Researcher: How does a nanobody grip a largely helical surface where acidic side chains lie right beside hydrophobic ones? Covering the greasy parts risks burying charges without partners. The target is an Rrf2 family transcriptional regulator from an unclassified Hyphomonas.

Target sequence: MRLTSFTDYGLRMLMRMAAAPDCSLSTAQLSEEFGLSRNHLAKIMQRLVEAGVVTTRRGAGGGARLVTAPQNLKLGDLVEILEDGQALVECFANGGGSCSIIRHCRLRTRLQSAGDAFLADLNQSTLADISLASTKI

Starting nanobody: QVQLQESGGGLVQAGGSLRLSCAASGITISEYNAAWYRQTPGKQRERIAIIFSAGFRFYVDSVKGRFTISRDDAKNTMYLQMNSLIPEDTAVYYCNLRNYENGKRRDFWGRGTQVTVSS

Predicted starting complex, target first:
Amino acid sequence: MRLTSFTDYGLRMLMRMAAAPDCSLSTAQLSEEFGLSRNHLAKIMQRLVEAGVVTTRRGAGGGARLVTAPQNLKLGDLVEILEDGQALVECFANGGGSCSIIRHCRLRTRLQSAGDAFLADLNQSTLADISLASTKI
Amino acid sequence: QVQLQESGGGLVQAGGSLRLSCAASGITISEYNAAWYRQTPGKQRERIAIIFSAGFRFYVDSVKGRFTISRDDAKNTMYLQMNSLIPEDTAVYYCNLRNYENGKRRDFWGRGTQVTVSS
Repeated sequence: MRLTSFTDYGLRMLMRMAAAPDCSLSTAQLSEEFGLSRNHLAKIMQRLVEAGVVTTRRGAGGGARLVTAPQNLKLGDLVEILEDGQALVECFANGGGSCSIIRHCRLRTRLQSAGDAFLADLNQSTLADISLASTKI
Repeated sequence: QVQLQESGGGLVQAGGSLRLSCAASGITISEYNAAWYRQTPGKQRERIAIIFSAGFRFYVDSVKGRFTISRDDAKNTMYLQMNSLIPEDTAVYYCNLRNYENGKRRDFWGRGTQVTVSS
């Protein structure tokens, strides 16, 4: 089971915003910190803005910030947004109709259950729980 | 007892609009991820819109820009505003509430409401 690089960087960007929830982070700063092209960052940000997880402001002093407090954002729900609602296995993705003849497929049922357990486990944590916010060493 | 009751379905001409409602009893809808699914004959039920308990939303590409999911916490009701309907939107529409407790998924389903879009 593997998260996409899109989801990996999306979660890292969200953790970075959670570390400074009162600040707007510039898109240039995020691009530089994560080593992402402007186009790649823009696609991730677009997904998060469209979902209402992040808000952005253009212009000087603009940037991105979380719409709600990190403790309200469950990790599994964020993974669902970043994976674009894609199934965890290809059989459930664009080929869902290709499995119509095998609607009693025991493998499909078992993998769906495993995917549900994966999301359920992640939803025991919030973005706040995995954030580096305010931790001083 | 948890019950979900869909309403607002029916026959509509292409280009028209419908608003579906899902009234919940025995459960607080805002504590759940609330979603609309639809199913056409011979196909698997697909999730088309979700409003997460935290309030953020997601739509599949086929309905993005035309459908709007919303939640009224005071009425314990979820809605789906469907605009610019096309014949391909013809399906049975189901409401769903989902959460995760103790690492386990819990789902509650409505009985469904038929939407038919004529050309």

Modeller: Every structure and binding effect here is a computed prediction, with nothing measured. Numbering runs sequentially along each chain, without an antibody scheme.

The binder's CDR2 covers a hydrophobic patch around target Val53, Leu73 and Ile81, while CDR3 lies along the helix bearing target Asp116, Leu119, Ala120 and Asn123. In the framework, binder Arg47 pairs with target Glu80, and binder Lys64 with target Glu50. Each variant is compared with the baseline, the best design so far.

Researcher: What does R105Y do in CDR3?

Modeller: Predicted affinity falls sharply. Binder Arg105 lies against target Asp116 and forms a salt bridge with it. Tyrosine keeps the contact but has no positive charge, which probably leaves the carboxylate covered and poorly compensated.

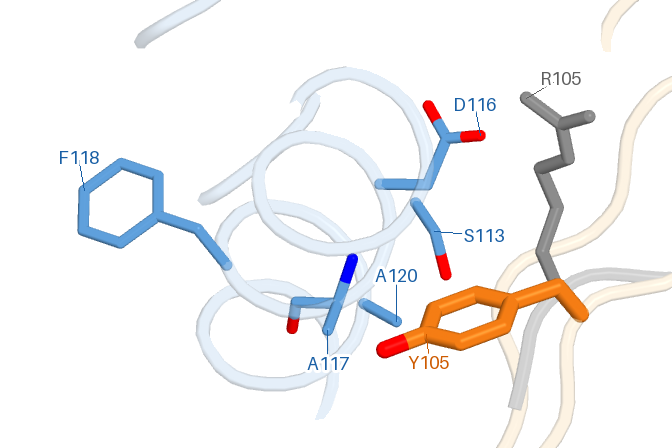
R105Y near target Asp116 and Ala120, with the old side chain gray, the new one orange and target residues blue. Dashes in these pictures mark polar contacts in a single prediction; the text counts only contacts that most of the models share.

Researcher: And A54P in CDR2?

Modeller: It is predicted to be deleterious. Binder Ala54 grazes target Asn72 and Leu73, whereas proline grazes only Asn72. So faint a contact explains little; proline's restricted backbone may suit this point in the loop poorly.

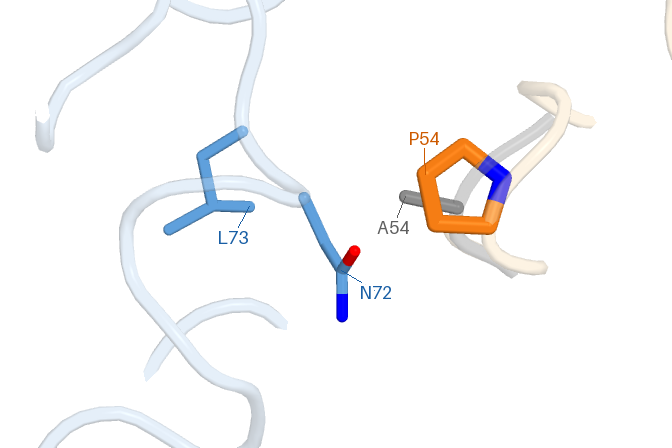
A54P beside target Asn72 and Leu73.

Researcher: How does N33L fare in CDR1?

Modeller: Predicted affinity falls a long way. Binder Asn33 hydrogen-bonds to target Asp77, and leucine, though similar in size, cannot donate that bond. The mutant complex cannot be modelled reliably, so the lost bond is only a plausible cause.

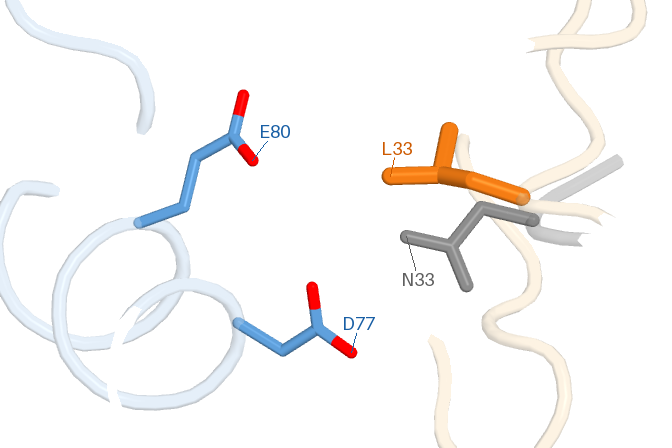
N33L with target Asp77 and Glu80.

Researcher: What about R57T+N102G+K104M?

Modeller: The combination is predicted to be beneficial and becomes the baseline. In CDR2, binder Thr57 keeps the hydrogen bond that Arg57 makes to target Ala51; it joins the two backbones, so it needs no particular side chain. In CDR3, neither Asn102 nor Gly102 settles against the target, and Met104 brushes target Ala120 just as Lys104 does. These contacts do not explain the gain, and no single mutation can take the credit.

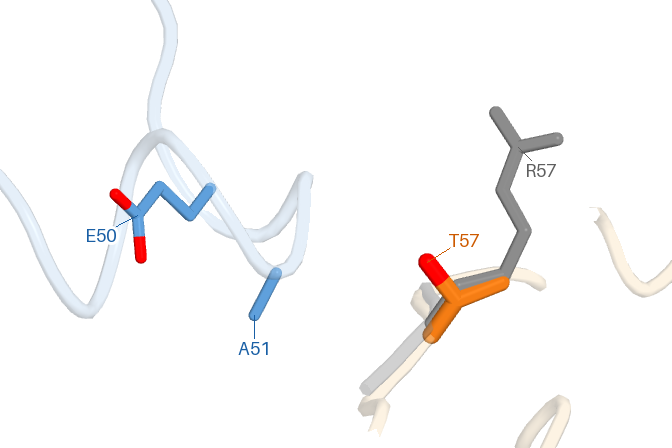
R57T beside target Glu50 and Ala51.

Researcher: What happens with R98D in CDR3?

Modeller: It is predicted to be strongly deleterious, although neither Arg98 nor Asp98 of the binder holds a lasting contact with the target. Reversing a charge near an acidic surface could cause repulsion at a distance, or disturb the loop itself.

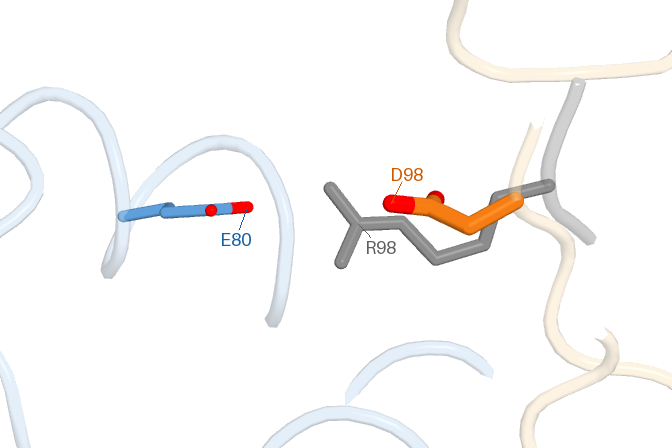
R98D with target Glu80.

Researcher: And S53N+F56L+Y100D, across CDR2 and CDR3?

Modeller: The set is predicted to be neutral, so the baseline stands. Binder Asn53 loses serine's faint touch on target Lys74. Leu56 keeps phenylalanine's contacts with target Val53, Leu73 and Ile81 but gives up Gly52 and Asp77, and binder Phe58 slips off Ile81.

Binder Tyr100 spans target Leu119, Ala120 and Asn123. Aspartate there loses Leu119 and brings its negative charge near target Asp77, but gains a hydrogen bond to Asn123. Gains and losses may cancel, though they cannot be separated here.

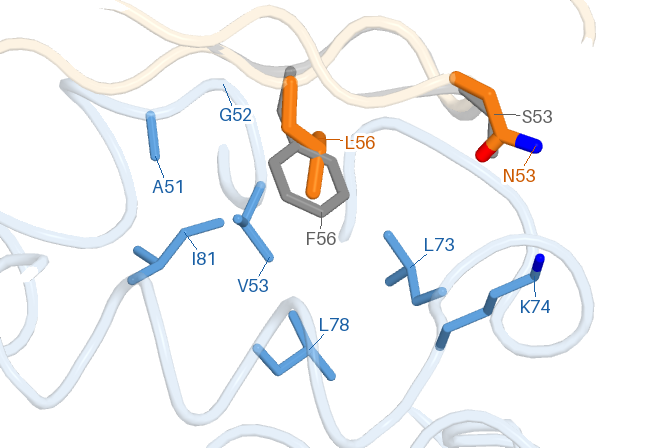
F56L and S53N near target Val53, Leu73, Lys74 and Ile81.

Researcher: What is the effect of F58R in CDR2?

Modeller: Predicted affinity falls. Binder Phe58 rests on target Ile81 and Asp84. Arginine keeps Ile81 and forms a salt bridge with Asp84, but presses against the target's own Arg47, another positive charge. Binder Phe56 also loses contact with target Asp77. The repulsion and rearrangement seem to outweigh the new ion pair.

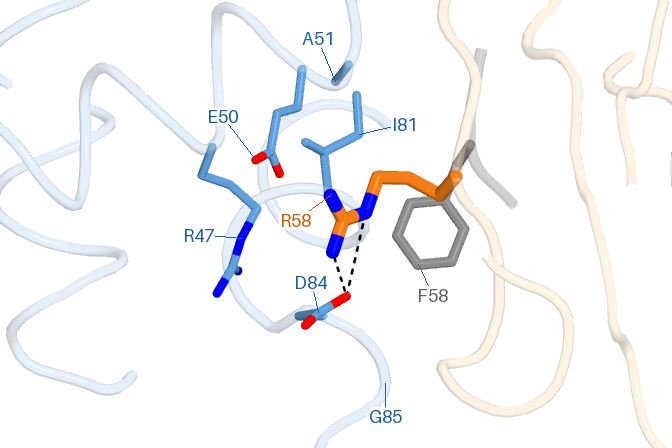
F58R among target Arg47, Glu50, Ile81 and Asp84.

Researcher: And Y100R in CDR3?

Modeller: Predicted affinity falls steeply. Binder Arg100 retains target Leu119 and Ala120 and pairs with Asp116, but loses tyrosine's contact with Asn123. Binder Glu101 also gains a salt bridge to target Lys74. Exposed ion pairs compete with water and can be worth little, so they may not repay the loss of a broad ring lying along the helix.

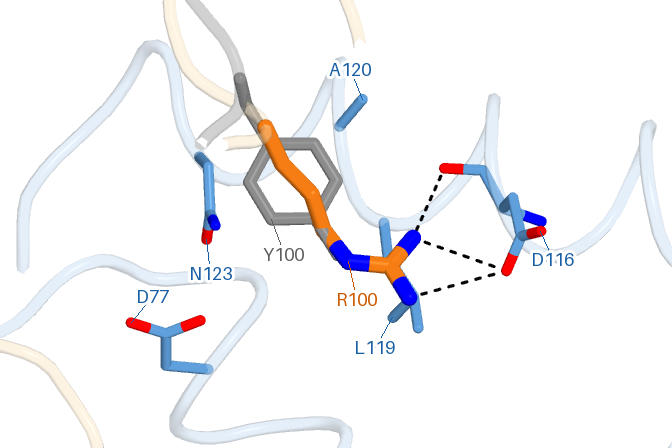
Y100R with target Asp116, Leu119, Ala120 and Asn123.

Researcher: What does F56P do in CDR2?

Modeller: Predicted affinity rises, and this variant becomes the baseline. Binder Phe56 touches target Gly52, Val53, Leu73, Asp77 and Ile81; proline keeps only Val53, and binder Phe58 loses Ile81. A shrinking footprint does not explain the improvement. Proline may hold the loop in a favorable shape, or removing the bulky ring may relieve crowding.

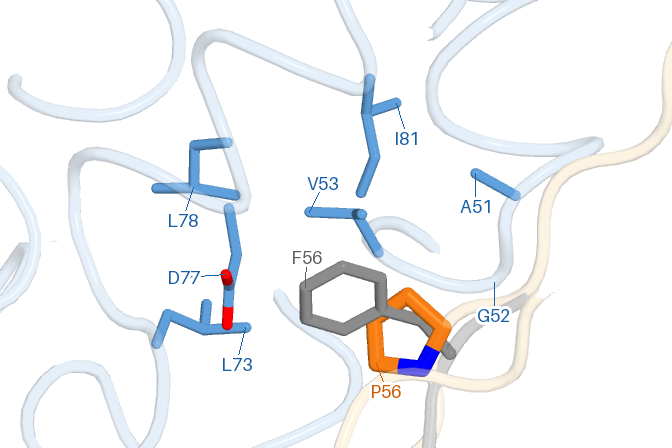
F56P near target Val53, Leu73, Asp77 and Ile81.

Researcher: How does R105Y fare on this baseline?

Modeller: It is predicted to be deleterious, though less severely than before. Tyrosine again touches target Asp116 without arginine's salt bridge. This time binder Arg98 pairs with Asp116, and binder Gln44 meets target Arg108. The substitute salt bridge may soften the loss.

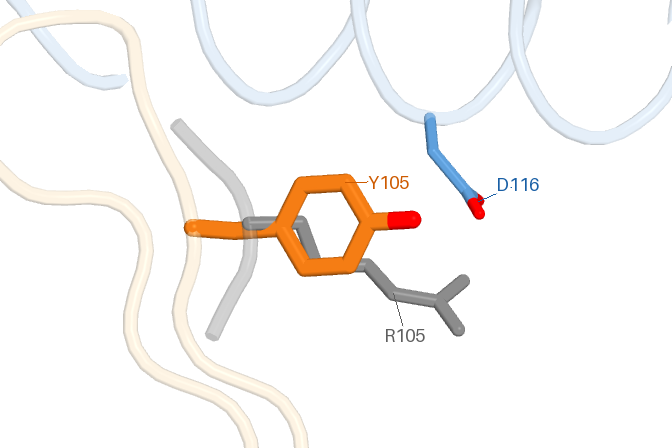
R105Y beside target Asp116.

Researcher: What about Y100H?

Modeller: Predicted affinity falls by a large margin. Binder His100 keeps target Ala120 and Asn123 and hydrogen-bonds to the latter, but the smaller ring misses Leu119. Elsewhere, binder Pro56 gains target Gly52, while binder Phe52 loses target Glu80.

Tyrosine's coverage from Leu119 to Asn123 probably matters, since histidine and arginine each lose one end. Aspartate also misses Leu119, but its companion mutations may mask the cost.

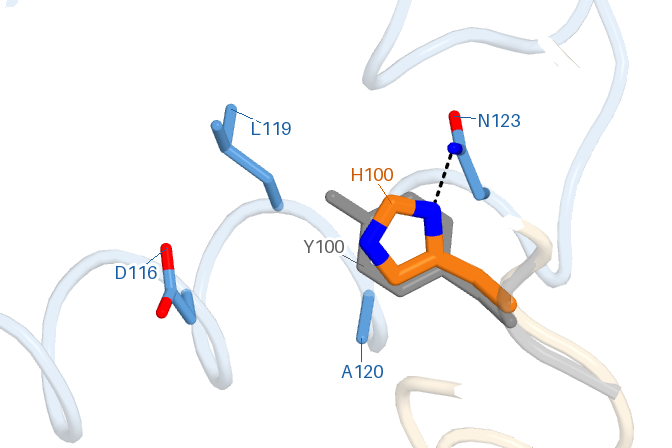
Y100H with target Leu119, Ala120 and Asn123.

Researcher: And F58R on this baseline?

Modeller: Here it is predicted to be beneficial, and it is carried forward. With proline at position 56, binder Phe58 touches only target Asp84. Arginine forms salt bridges with both Glu50 and Asp84 and lies against Ala51 and Ile81, while binder Pro56 also gains Ala51 and Ile81.

Target Arg47 is still close, but the added bridge to Glu50 may offset the repulsion, and the phenylalanine being replaced now has less to lose. The same mutation can have opposite effects when a neighbor changes.

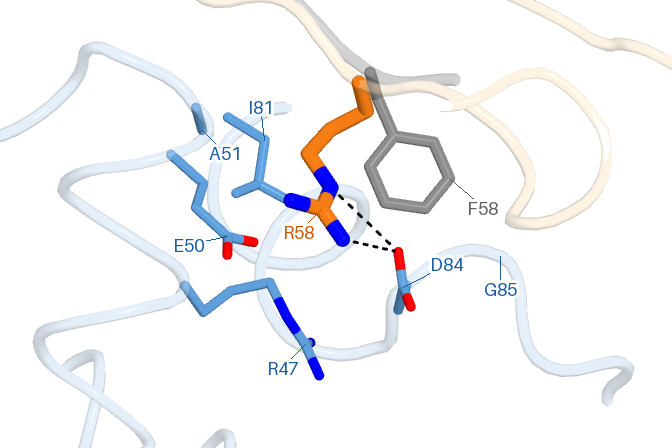
F58R with target Arg47, Glu50, Ala51, Ile81 and Asp84.

Researcher: What comes of N33R+F52H+R105I, spread over all the CDRs?

Modeller: Together they are predicted to be highly deleterious. Binder Arg33 trades asparagine's hydrogen bond to target Asp77 for a salt bridge with Glu80. His52 touches target Asp77, Glu80 and Ile81 as phenylalanine does, but is smaller and more polar. Ile105 contacts target Asp116 and Ala120 without arginine's salt bridge. Binder Arg98 again pairs with Asp116, and binder Arg58 moves against target Arg47.

The result agrees with the earlier losses at positions 33 and 105, but the blame cannot be divided.

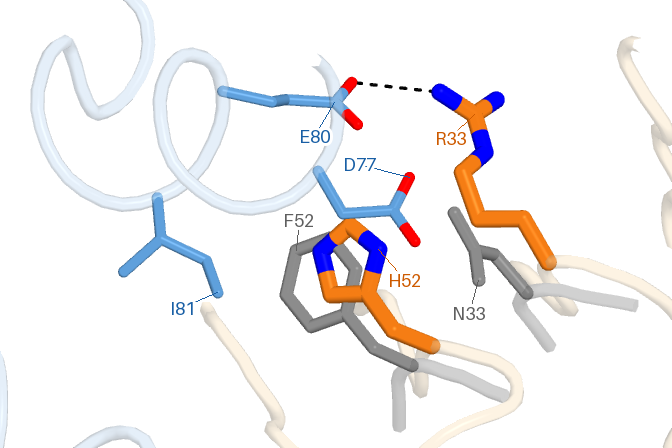
F52H and N33R near target Asp77, Glu80 and Ile81.

Researcher: And I29V in CDR1?

Modeller: Predicted affinity is essentially unchanged, and the baseline keeps Ile29. Neither side chain engages the target consistently, so trimming a methylene group probably changes little at the interface.

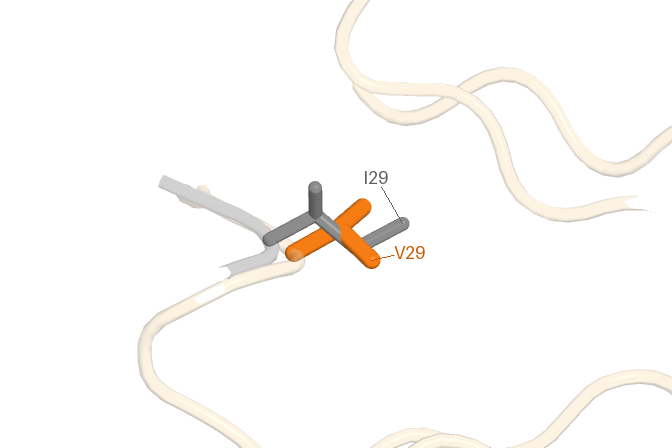
I29V, with no target residue close enough to be drawn.

Researcher: What does F52Y+A54Y+G103P do?

Modeller: Predicted affinity falls substantially. In the baseline, binder Phe52 sits against target Asp77, Glu80 and Ile81, Ala54 against Asn72, and CDR3's Gly103 skims Ala120 and Gln124. The variant has no dependable modelled arrangement, so its contacts are unknown. The tyrosines could crowd CDR2, or proline could distort CDR3, but neither idea is isolated.

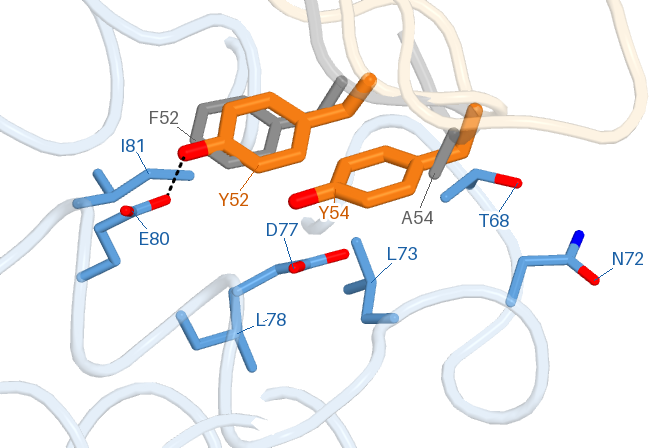
F52Y and A54Y near target Asn72, Leu73, Asp77, Glu80 and Ile81.

Researcher: And E101D in CDR3?

Modeller: It is predicted to be neutral and is not kept. Binder Glu101 has no persistent target partner, and aspartate only brushes target Lys74. Shortening a peripheral side chain while keeping its charge seems to matter little.

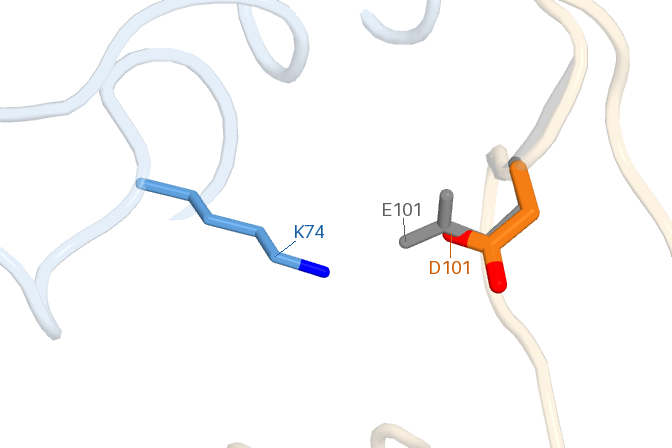
E101D beside target Lys74.

Researcher: Which design comes out best overall?

Modeller: The one carrying F56P+R57T+F58R+N102G+K104M. Its predicted affinity is far above that of the starting nanobody, and its interface is modelled with confidence.

Final nanobody: QVQLQESGGGLVQAGGSLRLSCAASGITISEYNAAWYRQTPGKQRERIAIIFSAGPTRYVDSVKGRFTISRDDAKNTMYLQMNSLIPEDTAVYYCNLRNYEGGMRRDFWGRGTQVTVSS

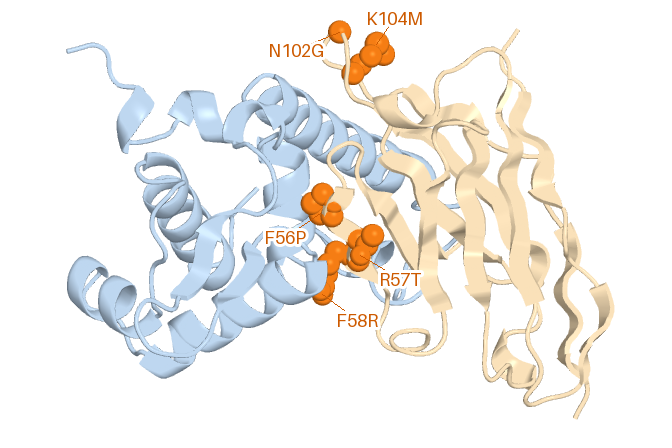
The whole final complex, with the target pale blue, the binder pale orange and side chains that differ from the start as orange spheres.

Researcher: So what does this target want from a binder?

Modeller: The predictions favor specific partners for its carboxylates: a hydrogen-bond donor, binder Asn33, for target Asp77, and a positive charge, binder Arg105, for target Asp116. Binder Arg47 also pairs with target Glu80, though no variant tests it. Along the helix from target Leu119 to Asn123, they favor the broad aromatic side chain of binder Tyr100.

In CDR2, the favored design keeps Phe52 against target Ile81, a small Ala54 by target Asn72, and the backbone bond from position 57 to target Ala51. Compact Pro56 sits on the hydrophobic patch, and Arg58 bridges target Glu50 and Asp84, an arginine favored only once that proline is present.

The predictions argue against leucine at binder position 33, proline at 54, a negative charge at 98, arginine or histidine at 100, and loss of the positive charge at 105. They also caution against judging a mutation by added contacts alone, since a new salt bridge may not repay what it displaces.